Editing a minibinder against a DnaJ domain-containing protein

The target, a DnaJ domain-containing protein from Parasphingopyxis, possibly a single domain of it: MPVAEARELLGVPDDADQETIRAAHRRLIAKVHPDAGGSVELARRVNAAREILLSEARNHVPERHD

The starting binder, 87 residues long: SKKLDEILERLRNGDGEIADIMDDFFDELASVAKAHEDTELGKALSDAAIRVQIILYGKLERGDPNLKADFEKYILEMKAMVALVEN

Backbone model:
């Protein structure tokens, strides 16, 4: 899943911090109906989006230059 | 797993926000399931973890008064499943 798609799926801005990403994820998972067909597949997509965006947020930590 | 024991102790001691403890719990389950993704038990753990995730975040959002007790029960149940998956 592209990063831009993950942002659209979670409904977060380009500059969302980790807490914003986690809060958006929790709200979306809470709306998944546990008995609905496809609920596990929907939750997997929401989880994947969260992982992509949290991984990106970690990689934007300033690095030591040489 | 040591991570699940630590998570259980944090919950029992009220150490931190319950939402953050839940995030860490499901991160650990996802990590274990990923490490065993080619096995039927790892796939079963992944599916079970996601079903529990849906239940618990629903309870968190609604302010269900049984959230802490239910979360503790799921930690213990998933600990047993992780033990089967890891050997």
């Amino acid at each position: 899943m592209p990063v831009a798609e993950a942002r659209e799926l979670l409904g977060v801005p380009d500059d969302a911090d980790q807490e914003t990403i986690r809060a958006a994820h929790r709200r979306l998972i809470a709306k998944v109906h546990p008995d609905a067909g496809g609920s596990v597949e929907l939750a997997r997509r929401v989880n994947a989006a969260r992982e992509i965006l949290l991984s990106e947020a970690r990689n934007h930590v300033p690095e030591r230059h040489d | 797993s040591k991570k699940l024991d630590e998570i259980l102790e944090r919950l029992r001691n009220g150490d931190g926000e319950i939402a953050d403890i839940m995030d860490d719990f499901f991160d650990e389950l996802a990590s274990v399931a990923k490490a065993h993704e080619d096995t039927e038990l790892g796939k079963a753990l992944s599916d079970a973890a996601i079903r529990v995730q849906i239940i618990l975040y629903g309870k968190l959002e609604r302010g269900d008064p049984n959230l802490k007790a239910d979360f503790e029960k799921y930690i213990l149940e998933m600990k047993a499943m992780v033990a089967l998956v890891e050997n």

The site was largely helical and rich in arginine. Target R22, R26, R44 and R50 supplied positive charge, while I29, A30, V40, A43 and the loop residues V32 and P34 offered nonpolar surface. In the starting design, binder helix 2 faced target R22, R26 and R50, and helix 3 lay across the nonpolar patch and R44. All structures and outcomes here were computed, and no binding measurement supports them.

Variant 1. With A19W and I50A together, predicted affinity fell sharply relative to the starting design. In helix 2, W19 rested against target R26 as the alanine had, but the neighboring binder D20 lost its salt bridge to that arginine. In helix 3, I50 had packed against target V40 and R44, whereas A50 only grazed V40. Crowding at one position and lost packing at the other could both have contributed. The starting design remained the running best.

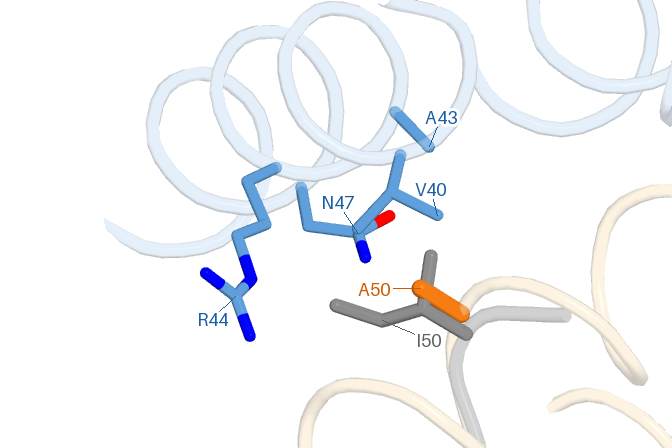
I50A beside target V40, A43, R44 and N47, with the old side chain in gray, the new one in orange and target residues in blue. The close-ups each come from a single predicted structure, whose polar contacts are dashed; the discussion ignores those that don't recur across predictions.

Variant 2. I50L alone was predicted to impair binding and was dropped. Leucine kept the contacts with target V40 and R44 and also reached A43, but over in helix 2, binder D27 lost its salt bridge to target R22. Leucine branches farther from the backbone than isoleucine does, so it may have seated the helix differently. Touching more of the target did not ensure a better fit.

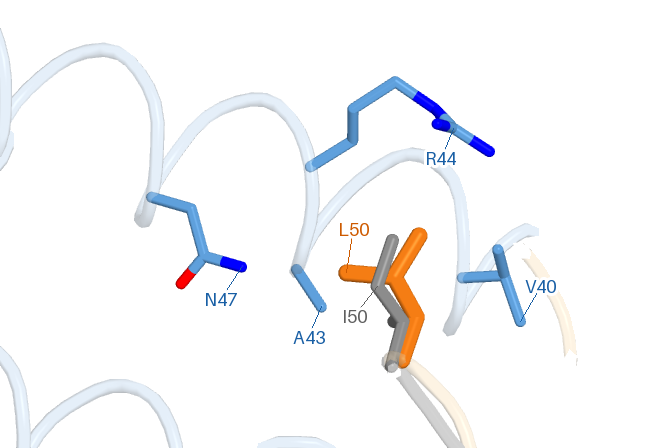
I50L with target V40, A43, R44 and N47.

Variant 3. D27N, in helix 2, underperformed the running best in silico and was not kept. The aspartate had formed salt bridges with target R22 and R50, and the asparagine managed only a hydrogen bond to R50. Because the two side chains are nearly the same size, the loss of negative charge beside these arginines was the likely cause.

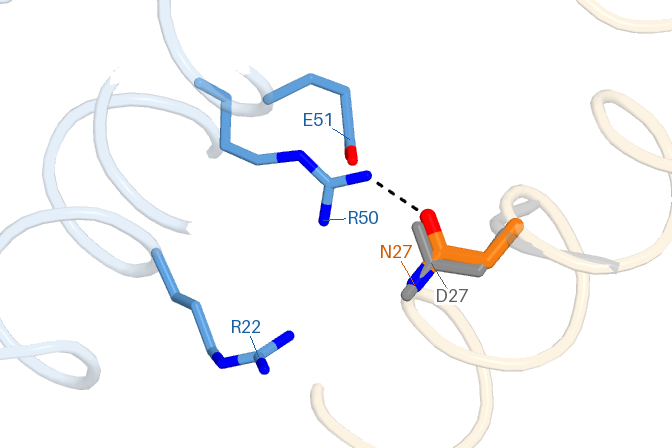
D27N near target R22, R50 and E51.

Variant 4. Predicted affinity dropped steeply with D23K, and the edit was discarded. D23, in helix 2, had paired with target R22 and R26. With lysine there, the binder could not be placed reliably on the target, so no new contacts could be read. Repulsion was a plausible explanation, since a positive side chain had replaced the partner of those arginines.

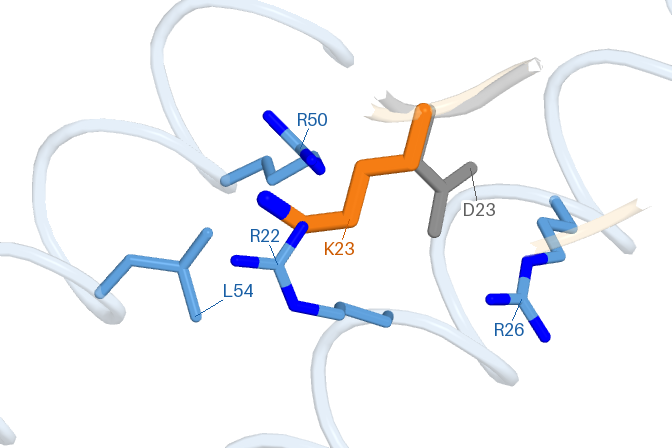
D23K laid onto the earlier design's pose, with target R22, R26, R50 and L54.

Variant 5. R62K was superior by the score and became the running best. This helix 3 position made no lasting contact with the target as either arginine or lysine, and its charge stayed positive. The contacts did not explain the gain.

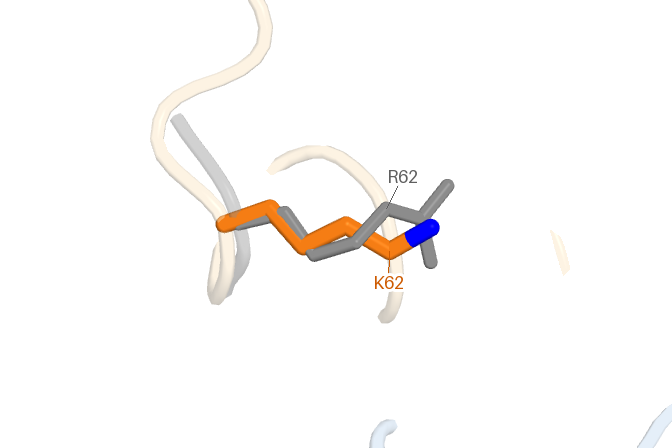
R62K, with no target residue near enough to be drawn.

Variant 6. E61D raised predicted affinity further and was carried forward alongside R62K. The shorter acid in helix 3 lay against target A30, just as the glutamate had, while binder Y57 lost its own contact with A30. Nothing in those changes clearly accounted for the improvement, though they suggested that Y57 did not need to touch A30.

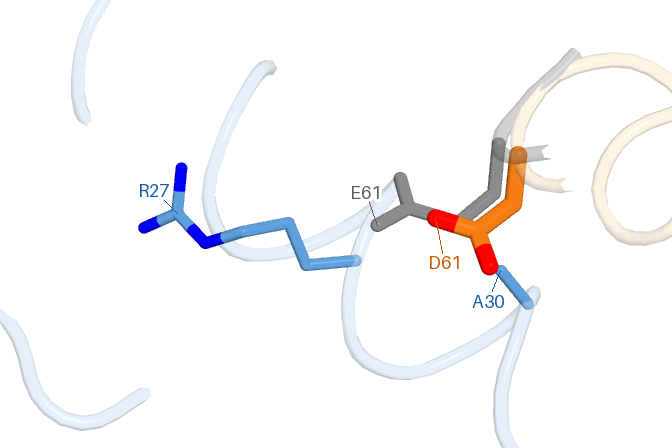
E61D next to target R27 and A30.

Variant 7. The pair A19R and I50F was far inferior by the score and was rejected. Binder A19 had sat against target R26, and I50 against V40 and R44, but the variant had no dependable modelled pose. Arginine at 19 might have been repelled by R26, and a rigid ring at 50 might have been too bulky. The two effects could not be separated.

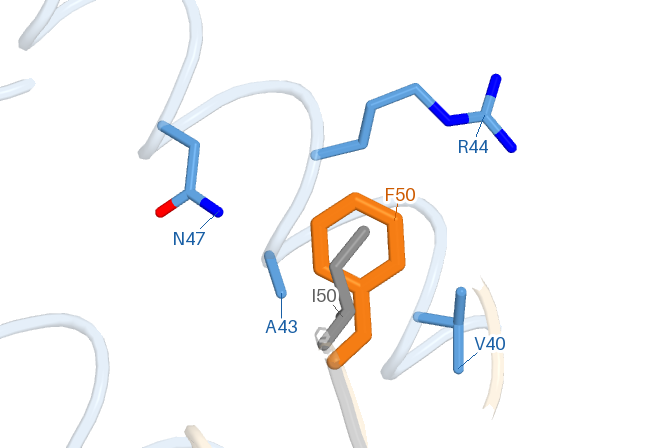
I50F with target V40, A43, R44 and N47.

Variant 8. D47E and L84K together were predicted to improve binding, and both joined the running best. Binder D47, in helix 3, had formed a salt bridge with target R44 in the starting design, but by this stage it only brushed V40 and R44, and E47 did the same. Position 84, in helix 4, had no stable target contact before or after. The contacts left the gain unexplained, and neither edit could be credited alone.

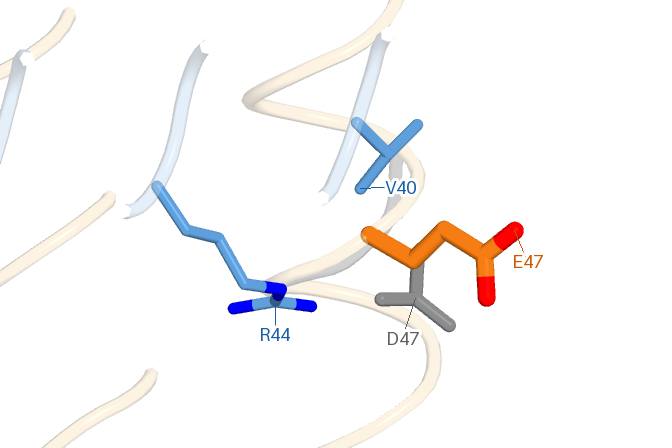
D47E beside target V40 and R44.

Variant 9. Q53K underperformed badly in silico and was set aside. Q53, in helix 3, had leaned on target I29 while hydrogen bonding to N47, and the lysine variant yielded no trustworthy pose. Glutamine seemed well matched to this spot, with a carbon stem for the isoleucine and a neutral amide for the asparagine. Lysine lacks that amide, and it brought positive charge to an already basic site.

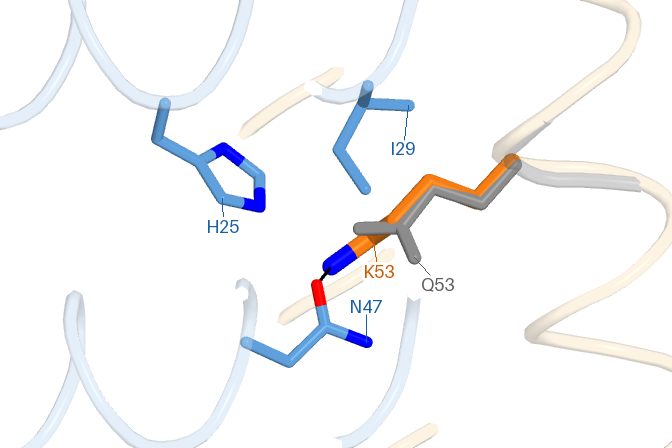
Q53K among target H25, I29 and N47.

Variant 10. Combining D20Q with I54F lowered predicted affinity greatly, so neither was kept. In helix 2, the glutamine removed a like charge near target E19, but it gave up the salt bridge to R26 and only skimmed R22 and R26. In helix 3, I54 had nestled against target V32, P34, S39 and A43. F54 exchanged P34 for H33 and V40, and binder R51 lost its contact with V40. The missing salt bridge, the altered packing or both may have been responsible.

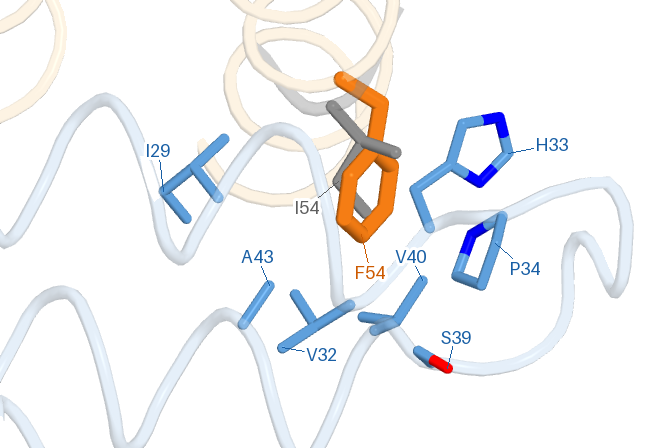
I54F with target I29, V32, H33, P34, S39, V40 and A43.

Variant 11. E47I with Q53M was predicted to impair binding severely, and the running best stood. Binder I47 made only a glancing contact with target R44. M53 packed against target I29 and N47, but the hydrogen bond to N47 was gone. The binder also shifted on the target, and its R51 came away from V40. This agreed with a need for the amide at 53, although the acid removed from 47 could also have mattered.

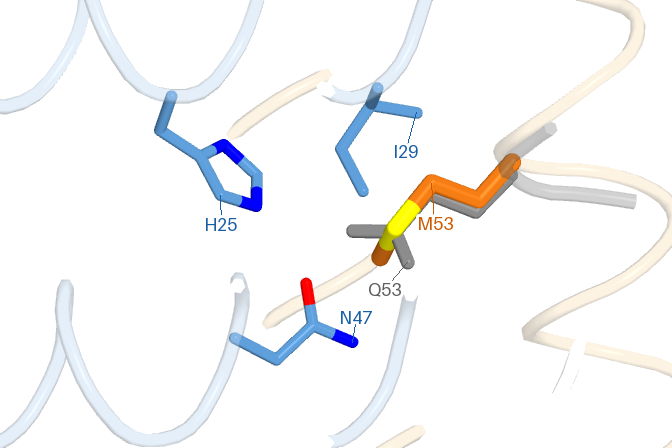
Q53M among target H25, I29 and N47.

Variant 12. S46Q left predicted affinity about the same and was not adopted. In helix 3, the glutamine hydrogen bonded to target R44 as the serine had. The position evidently had room for a longer polar side chain, but the extra reach brought no clear benefit.

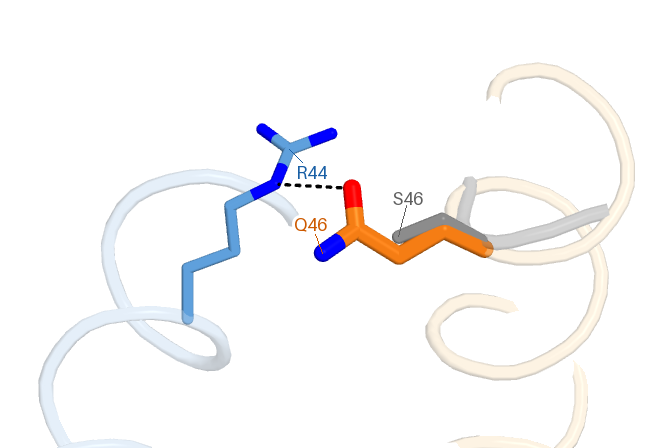
S46Q beside target R44.

Variant 13. S46F was inferior by the score, so serine stayed. The phenylalanine packed against target R44 in place of the hydrogen bond. Aromatic rings can stack favorably on arginine, but here that contact apparently failed to make up for the polar one.

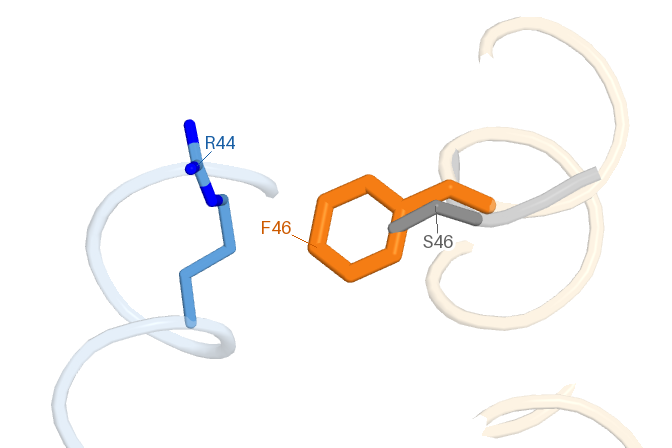
S46F beside target R44.

Variant 14. S46E performed about level with the running best in silico and was not carried forward. The glutamate turned the hydrogen bond with target R44 into a salt bridge. An exposed ion pair can cost about as much in lost hydration and side-chain freedom as it returns, which may explain the tie. Serine, glutamine and glutamate all gave R44 a polar partner, and all fared similarly.

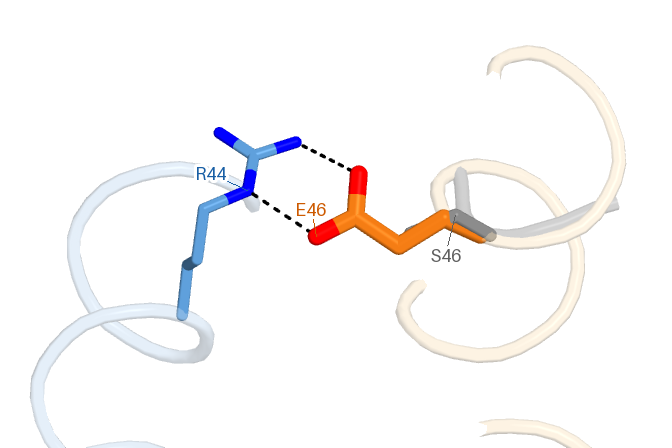
S46E beside target R44.

Variant 15. With D27R and I50K, predicted affinity fell a long way, and both edits were discarded. In the running best, binder D27 formed a salt bridge with target R50, and binder I50 packed against V40 and R44. The variant's placement was too uncertain for contacts to be assigned. Each edit put a positive charge near a target arginine, and each hit a position where a milder change had already fared worse, so either could have done the damage.

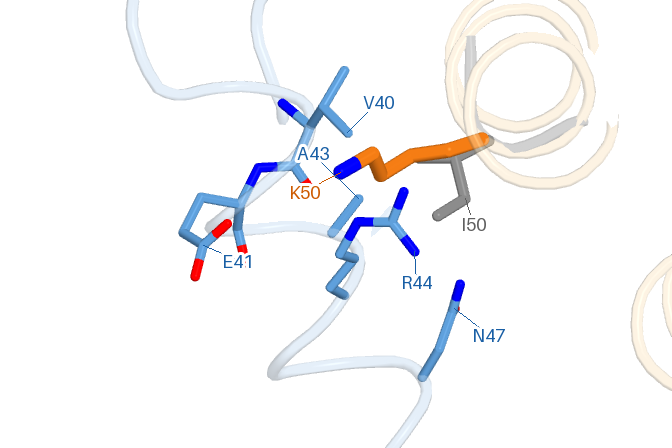
I50K laid onto the earlier design's pose, with target V40, E41, A43, R44 and N47.

Variant 16. D23K, this time paired with I54M, was far inferior to the running best by the score and was rejected. Binder D23 had been bridging to target R26, and I54 had filled the patch formed by V32, P34, S39 and A43. No credible pose emerged. Since D23K alone had produced the same result in variant 4, it was probably sufficient here, and little could be learned about methionine at 54.

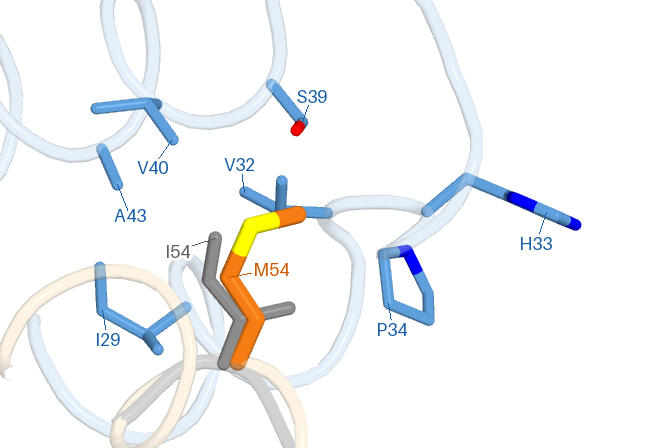
I54M laid onto the earlier design's pose, with target I29, V32, H33, P34, S39, V40 and A43.

Variant 17. A19Q together with R51L underperformed by a wide margin in silico, leaving the running best unchanged. Binder Q19 still lay against target R26, and L51 against V40, as their predecessors had. The only contact lost was between binder I54 and target S39. That small difference did not readily explain so large a fall, and neither edit had been tried alone.

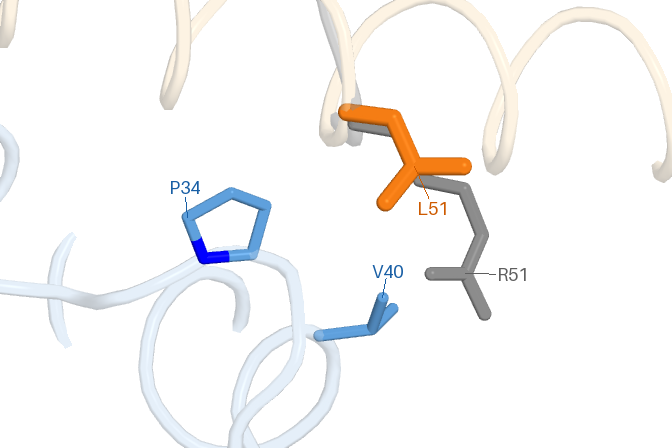
R51L near target P34 and V40.

The best design overall was variant 8, which carried D47E, E61D, R62K and L84K. It was far superior to the starting design by the score, and its interface was predicted with confidence.

Its sequence: SKKLDEILERLRNGDGEIADIMDDFFDELASVAKAHEDTELGKALSEAAIRVQIILYGKLDKGDPNLKADFEKYILEMKAMVAKVEN

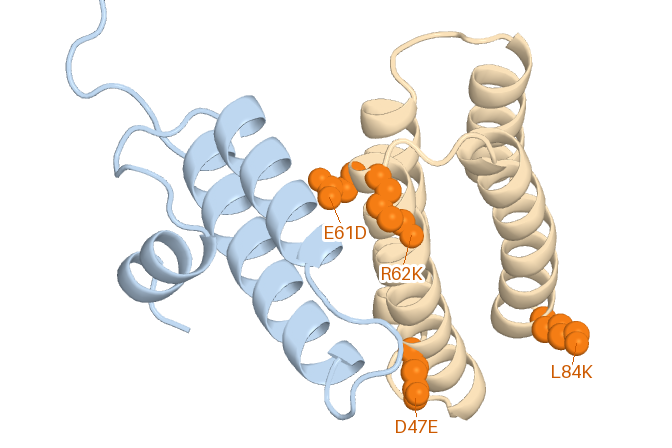
The final complex, with the target in pale blue, the binder in pale orange and the side chains that differ from the start as orange spheres.

Against this target, the predictions favored an acidic face on binder helix 2, with D20 and D23 pairing with target R26, and D27 with target R50. The evidence was clearest at 23 and 27, where single edits that reversed or removed the charge lowered predicted affinity. Alanine at 19 was never bettered, though its larger replacements were tried only alongside other edits.

On helix 3, the predictions favored isoleucine at 50 against target V40 and R44, where even leucine did worse, and glutamine at 53 to meet both I29 and N47. Position 46 did best with a polar partner for R44, whether serine, glutamine or glutamate. Binder I54 on the patch around target V32 and P34, R51 on V40, and Y57 on R26 and I29 completed the core of the modelled interface, although none was tested by a single edit. The computed gains came from conservative changes at or beyond its edge, at 47, 61 and 62, along with L84K, and the contacts explained none of them. The changes to avoid, on these predictions, were new positive charge facing the target's arginines, loss of the helix 2 acids or the amide at 53, an aromatic ring at 46 and, with less certainty, reshaping the nonpolar core with larger or smaller side chains.